User: What chemical problem does this site on the GTP pyrophosphokinase YwaC pose for a nanobody?

Expert: It mixes charge with grease. Lysines, arginines and glutamates lie among nonpolar side chains and exposed strand backbone, so a binder must cover the nonpolar parts without leaving buried polar groups unpaired. All structures and binding outcomes here are computed, not measured.

User: These are the sequences, numbered sequentially along each chain rather than by an antibody scheme.

Target: MDIENVMQKMEDQSEIIKLVEDFSYLFKEYEMGLLELKSDIEIIDLEWQAKYGYSPFEHVKTRIKSPISLRDKLKRKEIDFNLESIQENIFDIIGVRIVTTFEDDVYKIYDILKGRNDLRIVRVKDYIKNPKQSGYKSLHLIVETELVLSEGVKWVPAEIQIRTLAMDFFASTEHKLQYKYNTKKLNDSIRRELKEVADVSSELDRKMTEVRNTILLD

Starting nanobody: QVQLQESGGGLVQPGGSLRLSCAASGDISKFGRSGWYRQAPGHQRELVAVKYSLGKIHYTESVKGRFTISRDNARKMVYLQMNSLKPEDTAVYYCNALVALEDDDDNDLDNYWGQGTQVTVSS

The two are predicted to dock like this:
């Protein structure tokens, strides 16, 4: 019996167990941060309804990035797979997508989020005002949300995307087409057609806002 | 790429003041979050002060009221004014910034650290 080989296996197992425990706790912190953020969004919805009599949200979708998706992102970005590197460089483990009825509701929700003391905005990327080359429109935020724990306060990063139903339709449809082609580059003719679809989507948003305004103004 | 270089550390008596400076090689208006961390020997690096892109500022409890973070976009500088220094403030102080990438793919941020500057408060 090789005692050194047995001792090395025991040390390796102990290190693996600690690593698994550390990642479990990290993901629990993200789960808690997501719960906090979801609750805040639900309260925003209730307060809006109390003030204005309708909900601005068509739906809110949330997710925690899977360990496999995280690994793939770390490999693509050439970042080491360890806790410190993840905590310092990955900001979208919590994902929240808010779909609104009207385009101006996107910015009203943004203003509410910006004004909260328990939320810090790290980055704003306004693809509604400056659409991607494909015609994609959305408002993207990287935020840090306050998580009050028995051992102290932590600030947990999250990505929030805010867009209209029409913008969400284009984004979802374009994504499926790009994936089906198994390529990131499309020919110029297809790109032009996609841009035309994006323009129709923008016109839908404009017209629905006009209808709302007509109804409210009698 | 952004490079961060700290200066202004040194030896000071308790109750004294120091002003740390962090020179950035790029446009600091693109910093989503920037600030100062410190690390004493045998301890983990800890947050001291951070300023977010939209103006909110956070200080760790032990430095509130004594330290002030600021920045000068024209000079590409981030500052930490440290007043009423105590021996427990002795550490290496690091400048840190999260910088927004300008691409069409993701809402990614790059994390940059300076090399650190020593602050020693001797009794």
């Amino acid at each position: 019996m090789d005692i050194e080989n047995v001792m090395q296996k025991m040390e390796d197992q102990s290190e693996i167990i600690k690593l698994v425990e550390d990642f479990s706790y990290l993901f629990k912190e993200y789960e808690m941060g997501l719960l906090e953020l979801k609750s805040d969004i639900e309260i925003i919805d209730l307060e809006w309804q109390a003030k204005y009599g309708y909900s601005p949200f068509e739906h809110v979708k949330t997710r925690i990035k899977s360990p496999i998706s995280l690994r793939d992102k770390l490999k693509r970005k050439e970042i080491d797979f360890n806790l410190e590197s993840i905590q310092e460089n990955i900001f979208d483990i919590i994902g929240v997508r808010i779909v609104t009825t009207f385009e101006d509701d996107v910015y009203k929700i943004y203003d509410i989020l910006k004004g909260r003391n328990d939320l810090r905005i790290v980055r704003v990327k306004d693809y509604i005002k400056n659409p991607k080359q494909s015609g994609y429109k959305s408002l993207h935020l990287i935020v840090e949300t306050e998580l009050v724990l028995s051992e102290g306060v932590k600030w947990v990063p999250a990505e929030i995307q805010i867009r209209t139903l029409a913008m969400d339709f284009f984004a979802s449809t374009e994504h499926k087409l790009q994936y089906k082609y198994n390529t990131k580059k499309l020919n110029d003719s297809i790109r032009r057609e996609l841009k035309e679809v994006a323009d129709v989507s923008s016109e839908l948003d404009r017209k629905m806002t006009e209808v709302r305004n007509t109804i409210l103004l009698d | 790429q952004v490079q961060l270089q700290e200066s202004g550390g040194g030896l000071v008596q308790p109750g004294g003041s120091l002003r740390l400076s962090c020179a950035a090689s790029g446009d600091i208006s693109k910093f989503g979050r920037s600030g100062w961390y410190r690390q004493a020997p045998g301890h983990q690096r800890e947050l001291v002060a951070v300023k977010y892109s939209l103006g909110k500022i956070h200080y760790t409890e032990s430095v509130k009221g004594r330290f002030t973070i600021s920045r000068d976009n024209a000079r590409k500088m981030v500052y930490l004014q440290m007043n009423s220094l105590k021996p427990e403030d002795t550490a290496v102080y690091y400048c840190n910034a999260l910088v927004a990438l300008e691409d069409d793919d993701d809402n990614d941020l790059d994390n940059y650290w300076g090399q650190g500057t020593q602050v020693t408060v001797s009794s």

Do S53E in CDR2 and N107G in CDR3 make it a better or a worse binder?

Expert: A better one, by prediction. Binder Ser53 hydrogen-bonds to the backbone of target Ile121 and Val122; Glu53 instead reaches the backbone of Val124 and forms a salt bridge with Arg123. Gly107 gives up the asparagine's contacts with target Lys125 and Ile142 but bonds to Arg123 through its backbone. The new charge pair plausibly helps, though the changes come together. Both enter the parent sequence, the best design so far.

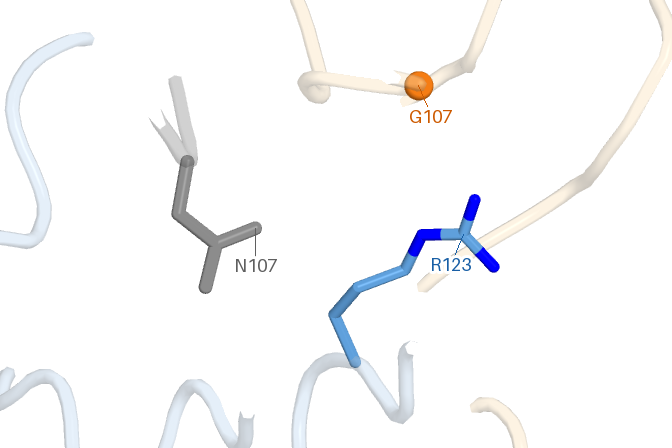
N107G near target Arg123, with the old binder laid onto the new pose, the old side chain gray, the new residue orange and the target blue. Each close-up shows one of several predicted models, with close polar atoms joined by dashes; the text counts only contacts that most of the models share.

User: After E53D and, in CDR3, N111M, how well does it bind?

Expert: Probably less well than the parent sequence, which stands. Asp53 keeps the charge but holds no lasting contact with the target, perhaps because it is a carbon shorter. Met111 still lies against target Glu88 but loses the asparagine's hydrogen bond. Either loss could matter.

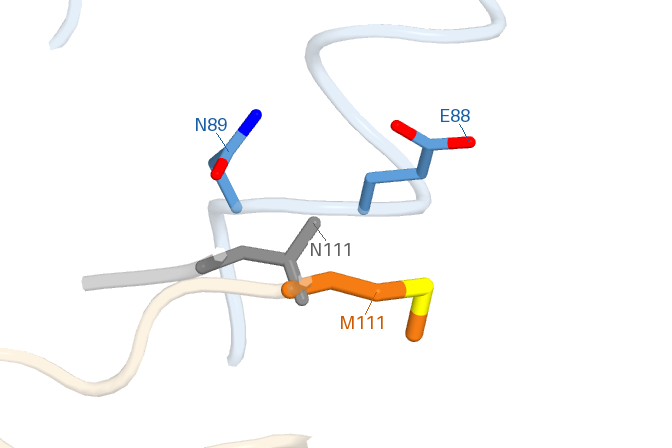
N111M beside target Glu88 and Asn89.

User: Verdict on Y52I in CDR2 with L98V in CDR3?

Expert: Predicted to be strongly detrimental, so neither is kept. In the parent, Tyr52 covers target Arg120, Val122 and Glu144, hydrogen-bonding to the charged pair, while Leu98 meets target Phe91. Both replacements are smaller and branch near the backbone, which might spoil the fit, but the variant has no reliable pose to inspect.

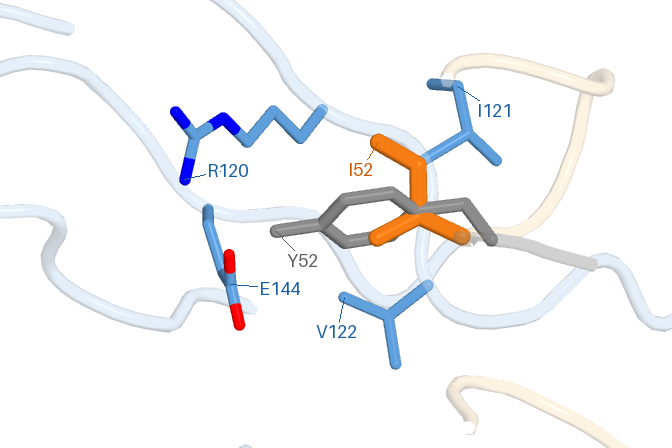
Y52I laid onto the earlier pose, with target Arg120, Ile121, Val122 and Glu144.

User: Does D110Y in CDR3 weaken or strengthen binding?

Expert: It strengthens predicted binding greatly and joins the parent sequence. Asp110 forms a salt bridge with target Lys77, whereas Tyr110 rests against that lysine. Binder Leu109 also gains a backbone hydrogen bond to Lys77 and contact with Phe91, although other CDR3 bonds disappear. A ring along the lysine's carbon chain may be worth more than an exposed charge pair, with which water competes.

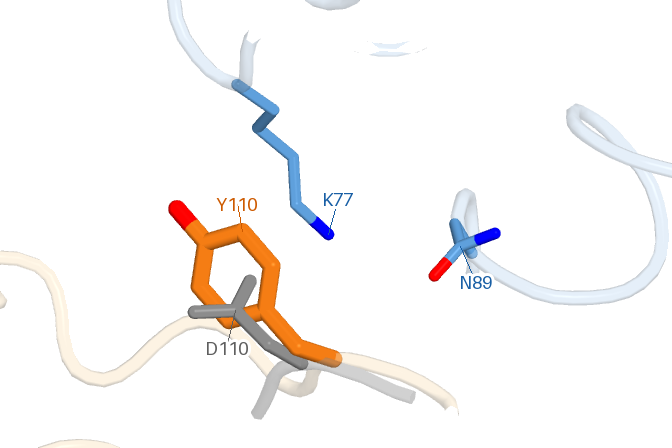
D110Y with target Lys77 and Asn89.

User: Is the binder better or worse with Y52E and K56Q, both in CDR2?

Expert: Neither; it is computed to stay comparable, and the parent is unchanged. Glu52 only grazes the strand that Tyr52 covers, and Gln56 drops the lysine's bond to the backbone of target Lys114. Binder Arg33 gains contact with Val122 but nears the like-charged Arg120. The contacts do not explain why so little is lost, but Tyr52 appears replaceable in this combination.

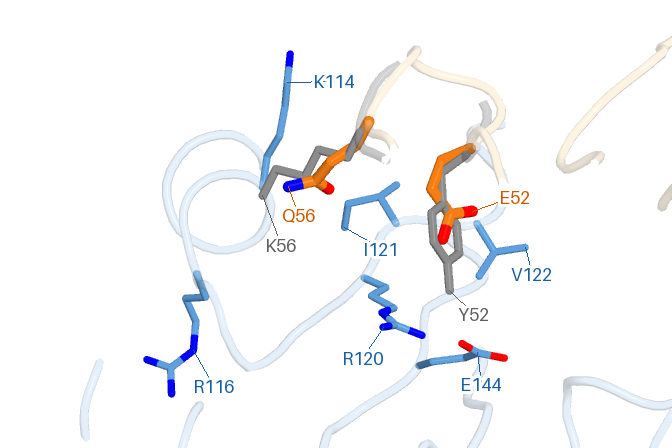
Y52E and K56Q among target Lys114, Arg116, Arg120, Ile121, Val122 and Glu144.

User: How well does it bind after K30E in CDR1?

Expert: Probably less well, so Lys30 stays. The lysine lies against target Arg123, and Glu30 turns that contact into a salt bridge. The contacts give no clear reason for the decline; a new charge pair does not guarantee a gain.

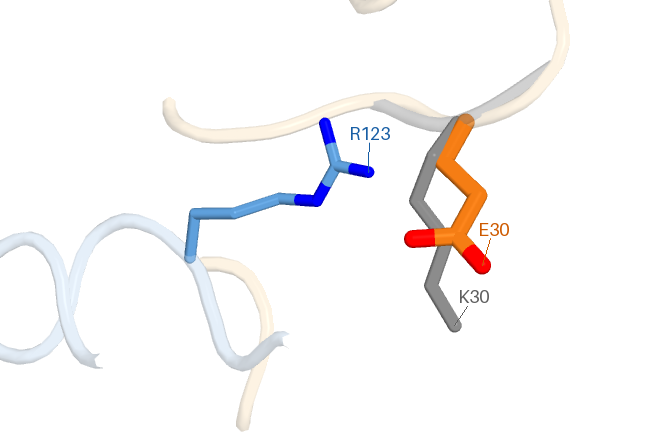
K30E next to target Arg123.

User: What is the verdict on E53S, a return to the starting residue?

Expert: Strongly detrimental in the prediction, with no credible pose, and Glu53 remains. In the parent it touches target Arg123 and bonds to the backbone of Val124. This isolated change suggests that glutamate's reach matters in this background, which also fits the aspartate variant.

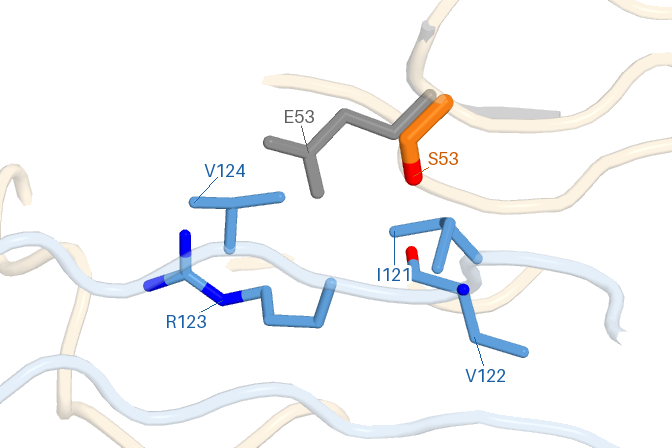
E53S laid onto the earlier pose, with target Ile121, Val122, Arg123 and Val124.

User: Do G32Y in CDR1 and H58Y in CDR2 weaken or strengthen binding?

Expert: They strengthen it in the model, and both are carried forward. Gly32 hardly reaches target Val122, while Tyr32 covers Val122 and Arg123. Tyr58 keeps the histidine's contact with target Arg120 without its hydrogen bond. Binder Tyr110 now also reaches Ile79, though Glu53 loses its hold on Arg123 and Val124. Broader coverage of the strand is a likely reason, but neither tyrosine can be credited alone.

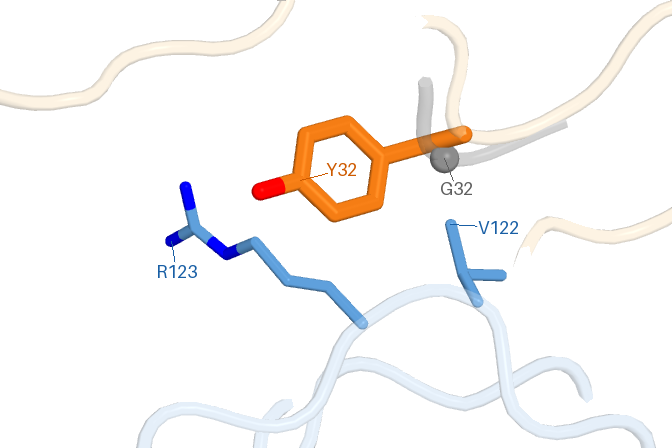
G32Y beside target Val122 and Arg123.

User: Would L98I with N111F make a better or a worse binder?

Expert: A comparable one is expected, so the parent stays. Ile98 keeps the contact with target Phe91 and adds Val122. Phe111 loses the hydrogen bond to target Glu88 but still touches it and retains the backbone bond to Asn89. Gains and losses may cancel, or both positions may allow some latitude.

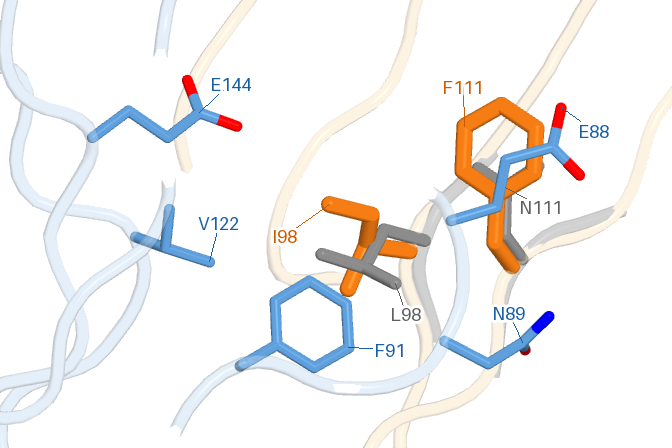
L98I and N111F with target Glu88, Asn89, Phe91, Val122 and Glu144.

User: After D106S in CDR3, how well does it bind?

Expert: Probably about as well as before, and the change is not adopted. Asp106 forms a salt bridge with target Arg76, which Ser106 merely brushes. That bridge seems to add little, perhaps because binder Asp108 also pairs with Arg76.

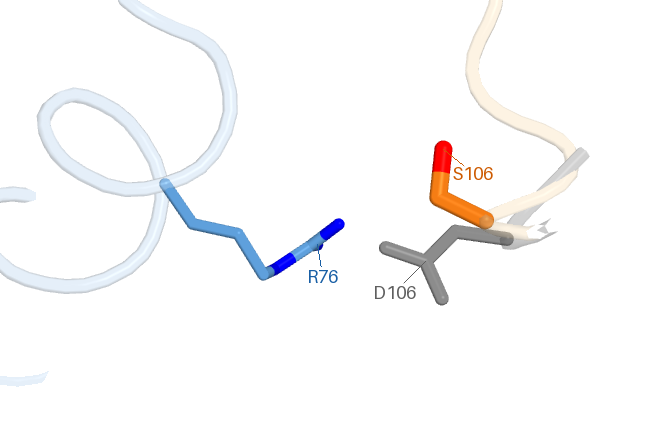
D106S near target Arg76.

User: Your verdict on Y32F with L98F?

Expert: Detrimental, as modelled, so both are dropped. Phe32 stays against target Arg123 but leaves Val122, which Phe98 now touches along with Phe91. Binder Tyr110 also loses Ile79. The missing hydroxyl or the bulkier residue at 98 may shift the fit; this variant cannot separate them.

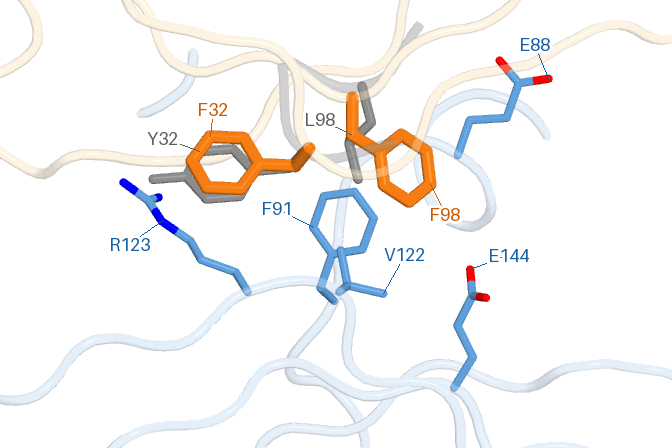
Y32F and L98F with target Glu88, Phe91, Val122, Arg123 and Glu144.

User: Does Y58E strengthen or weaken binding?

Expert: It weakens predicted binding, and Tyr58 is retained. The ring lies against target Arg120, whereas glutamate scarcely meets it despite the opposite charge. Binder Lys56 also loses its bond to Lys114. A flat ring seems to suit this arginine better than an acid does.

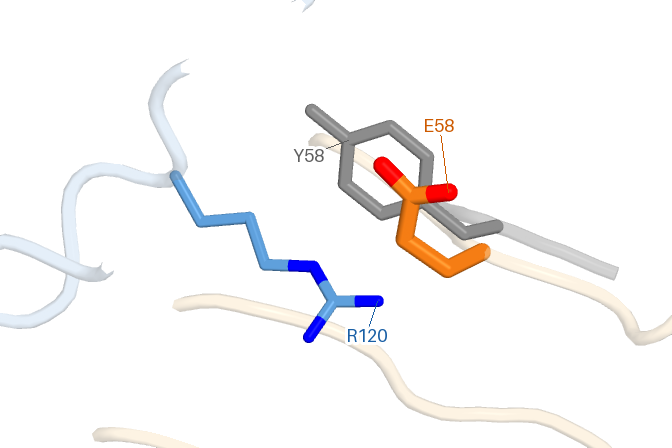
Y58E beside target Arg120.

User: Better or worse with V50W in CDR2 and N111D?

Expert: Far worse by prediction, with no trustworthy pose, so the parent holds. Val50 only skims target Arg120, and tryptophan may be too large there. Asn111 hydrogen-bonds to target Glu88, where aspartate would set acid against acid. Either could be responsible.

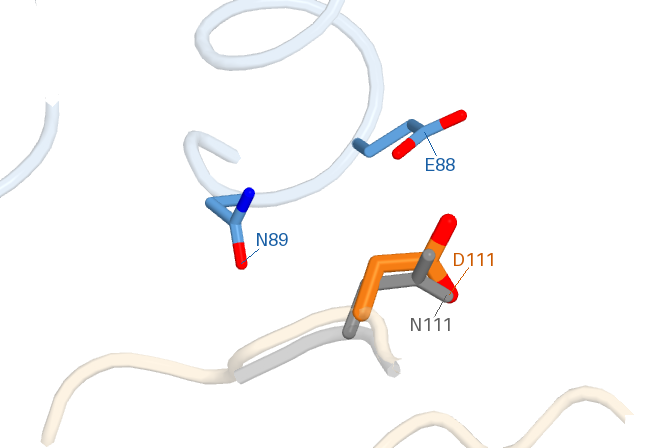
N111D laid onto the earlier pose, with target Glu88 and Asn89.

User: How does it bind after E53F and Y110Q?

Expert: Probably much less well, and neither is kept. Phe53 spreads over target Val122, Arg123 and Val124, far more than Glu53 now touches. Gln110, however, abandons the tyrosine's contacts with target Lys77 and Ile79 and just grazes Asn89. Losing that ring is a plausible cause, given D110Y, but Phe53 may contribute.

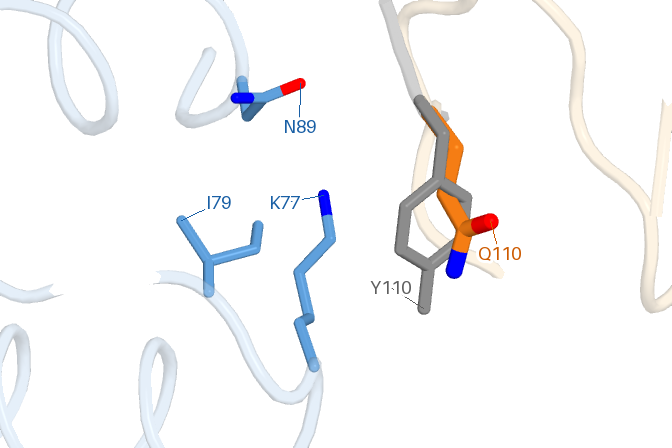
Y110Q with target Lys77, Ile79 and Asn89.

User: And the verdict on Y32E with Y58R?

Expert: Predicted to be strongly detrimental, so both tyrosines stay. The variant gives no dependable pose. Glu32 removes the ring covering target Val122 and Arg123, and Arg58 would put positive charge where a ring meets target Arg120. Lost coverage and repulsion are both possible explanations.

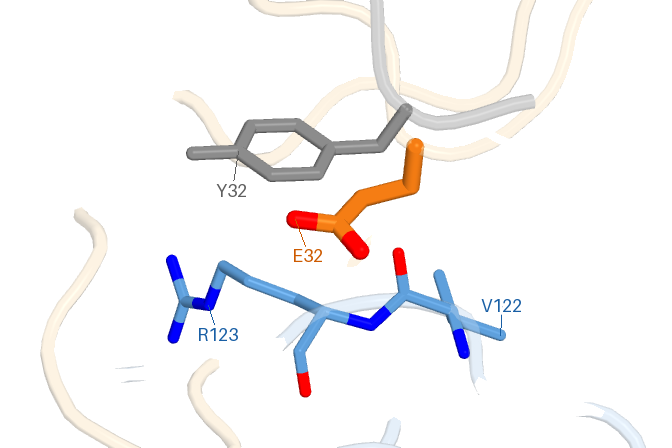
Y32E laid onto the earlier pose, with target Val122 and Arg123.

User: Which design comes out best overall?

Expert: The one carrying G32Y, S53E, H58Y, N107G and D110Y. Its modelled interface is confident, and it is predicted to bind far better than the starting nanobody.

Final sequence: QVQLQESGGGLVQPGGSLRLSCAASGDISKFYRSGWYRQAPGHQRELVAVKYELGKIYYTESVKGRFTISRDNARKMVYLQMNSLKPEDTAVYYCNALVALEDDDDGDLYNYWGQGTQVTVSS

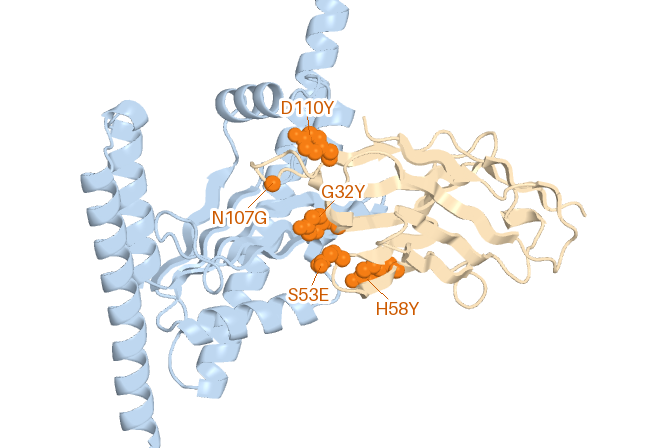
The final complex, with the target pale blue, the binder pale orange and the side chains that differ from the start as orange spheres.

User: What does this target want from a binder?

Expert: The predictions favor aromatic rings against its long basic side chains and their nonpolar neighbors. The clearest case is binder Tyr110 on target Lys77 and Ile79. Tyr58 on Arg120 also has support from a single change, while Tyr32 on Val122 and Arg123 is only ever changed with a partner. Glutamate is favored over serine at binder position 53, although it makes little contact in the final pose.

Around these, the models keep binder Arg33 and Tyr52 at target Glu144, aliphatic residues at 98 and 109 against Phe91, and Asn111 and Trp113 at Glu88. Binder positions 52, 56, 98 and 111 tolerate certain paired changes, and Asp106 appears dispensable.

The predictions disfavor trading the tyrosines at 32, 58 and 110 for charged or small polar residues, and warn more tentatively against bulk at 50 or an acid at 111. Above all, they discourage adding acids simply because the target is basic: glutamate at either 30 or 58 lowers predicted binding.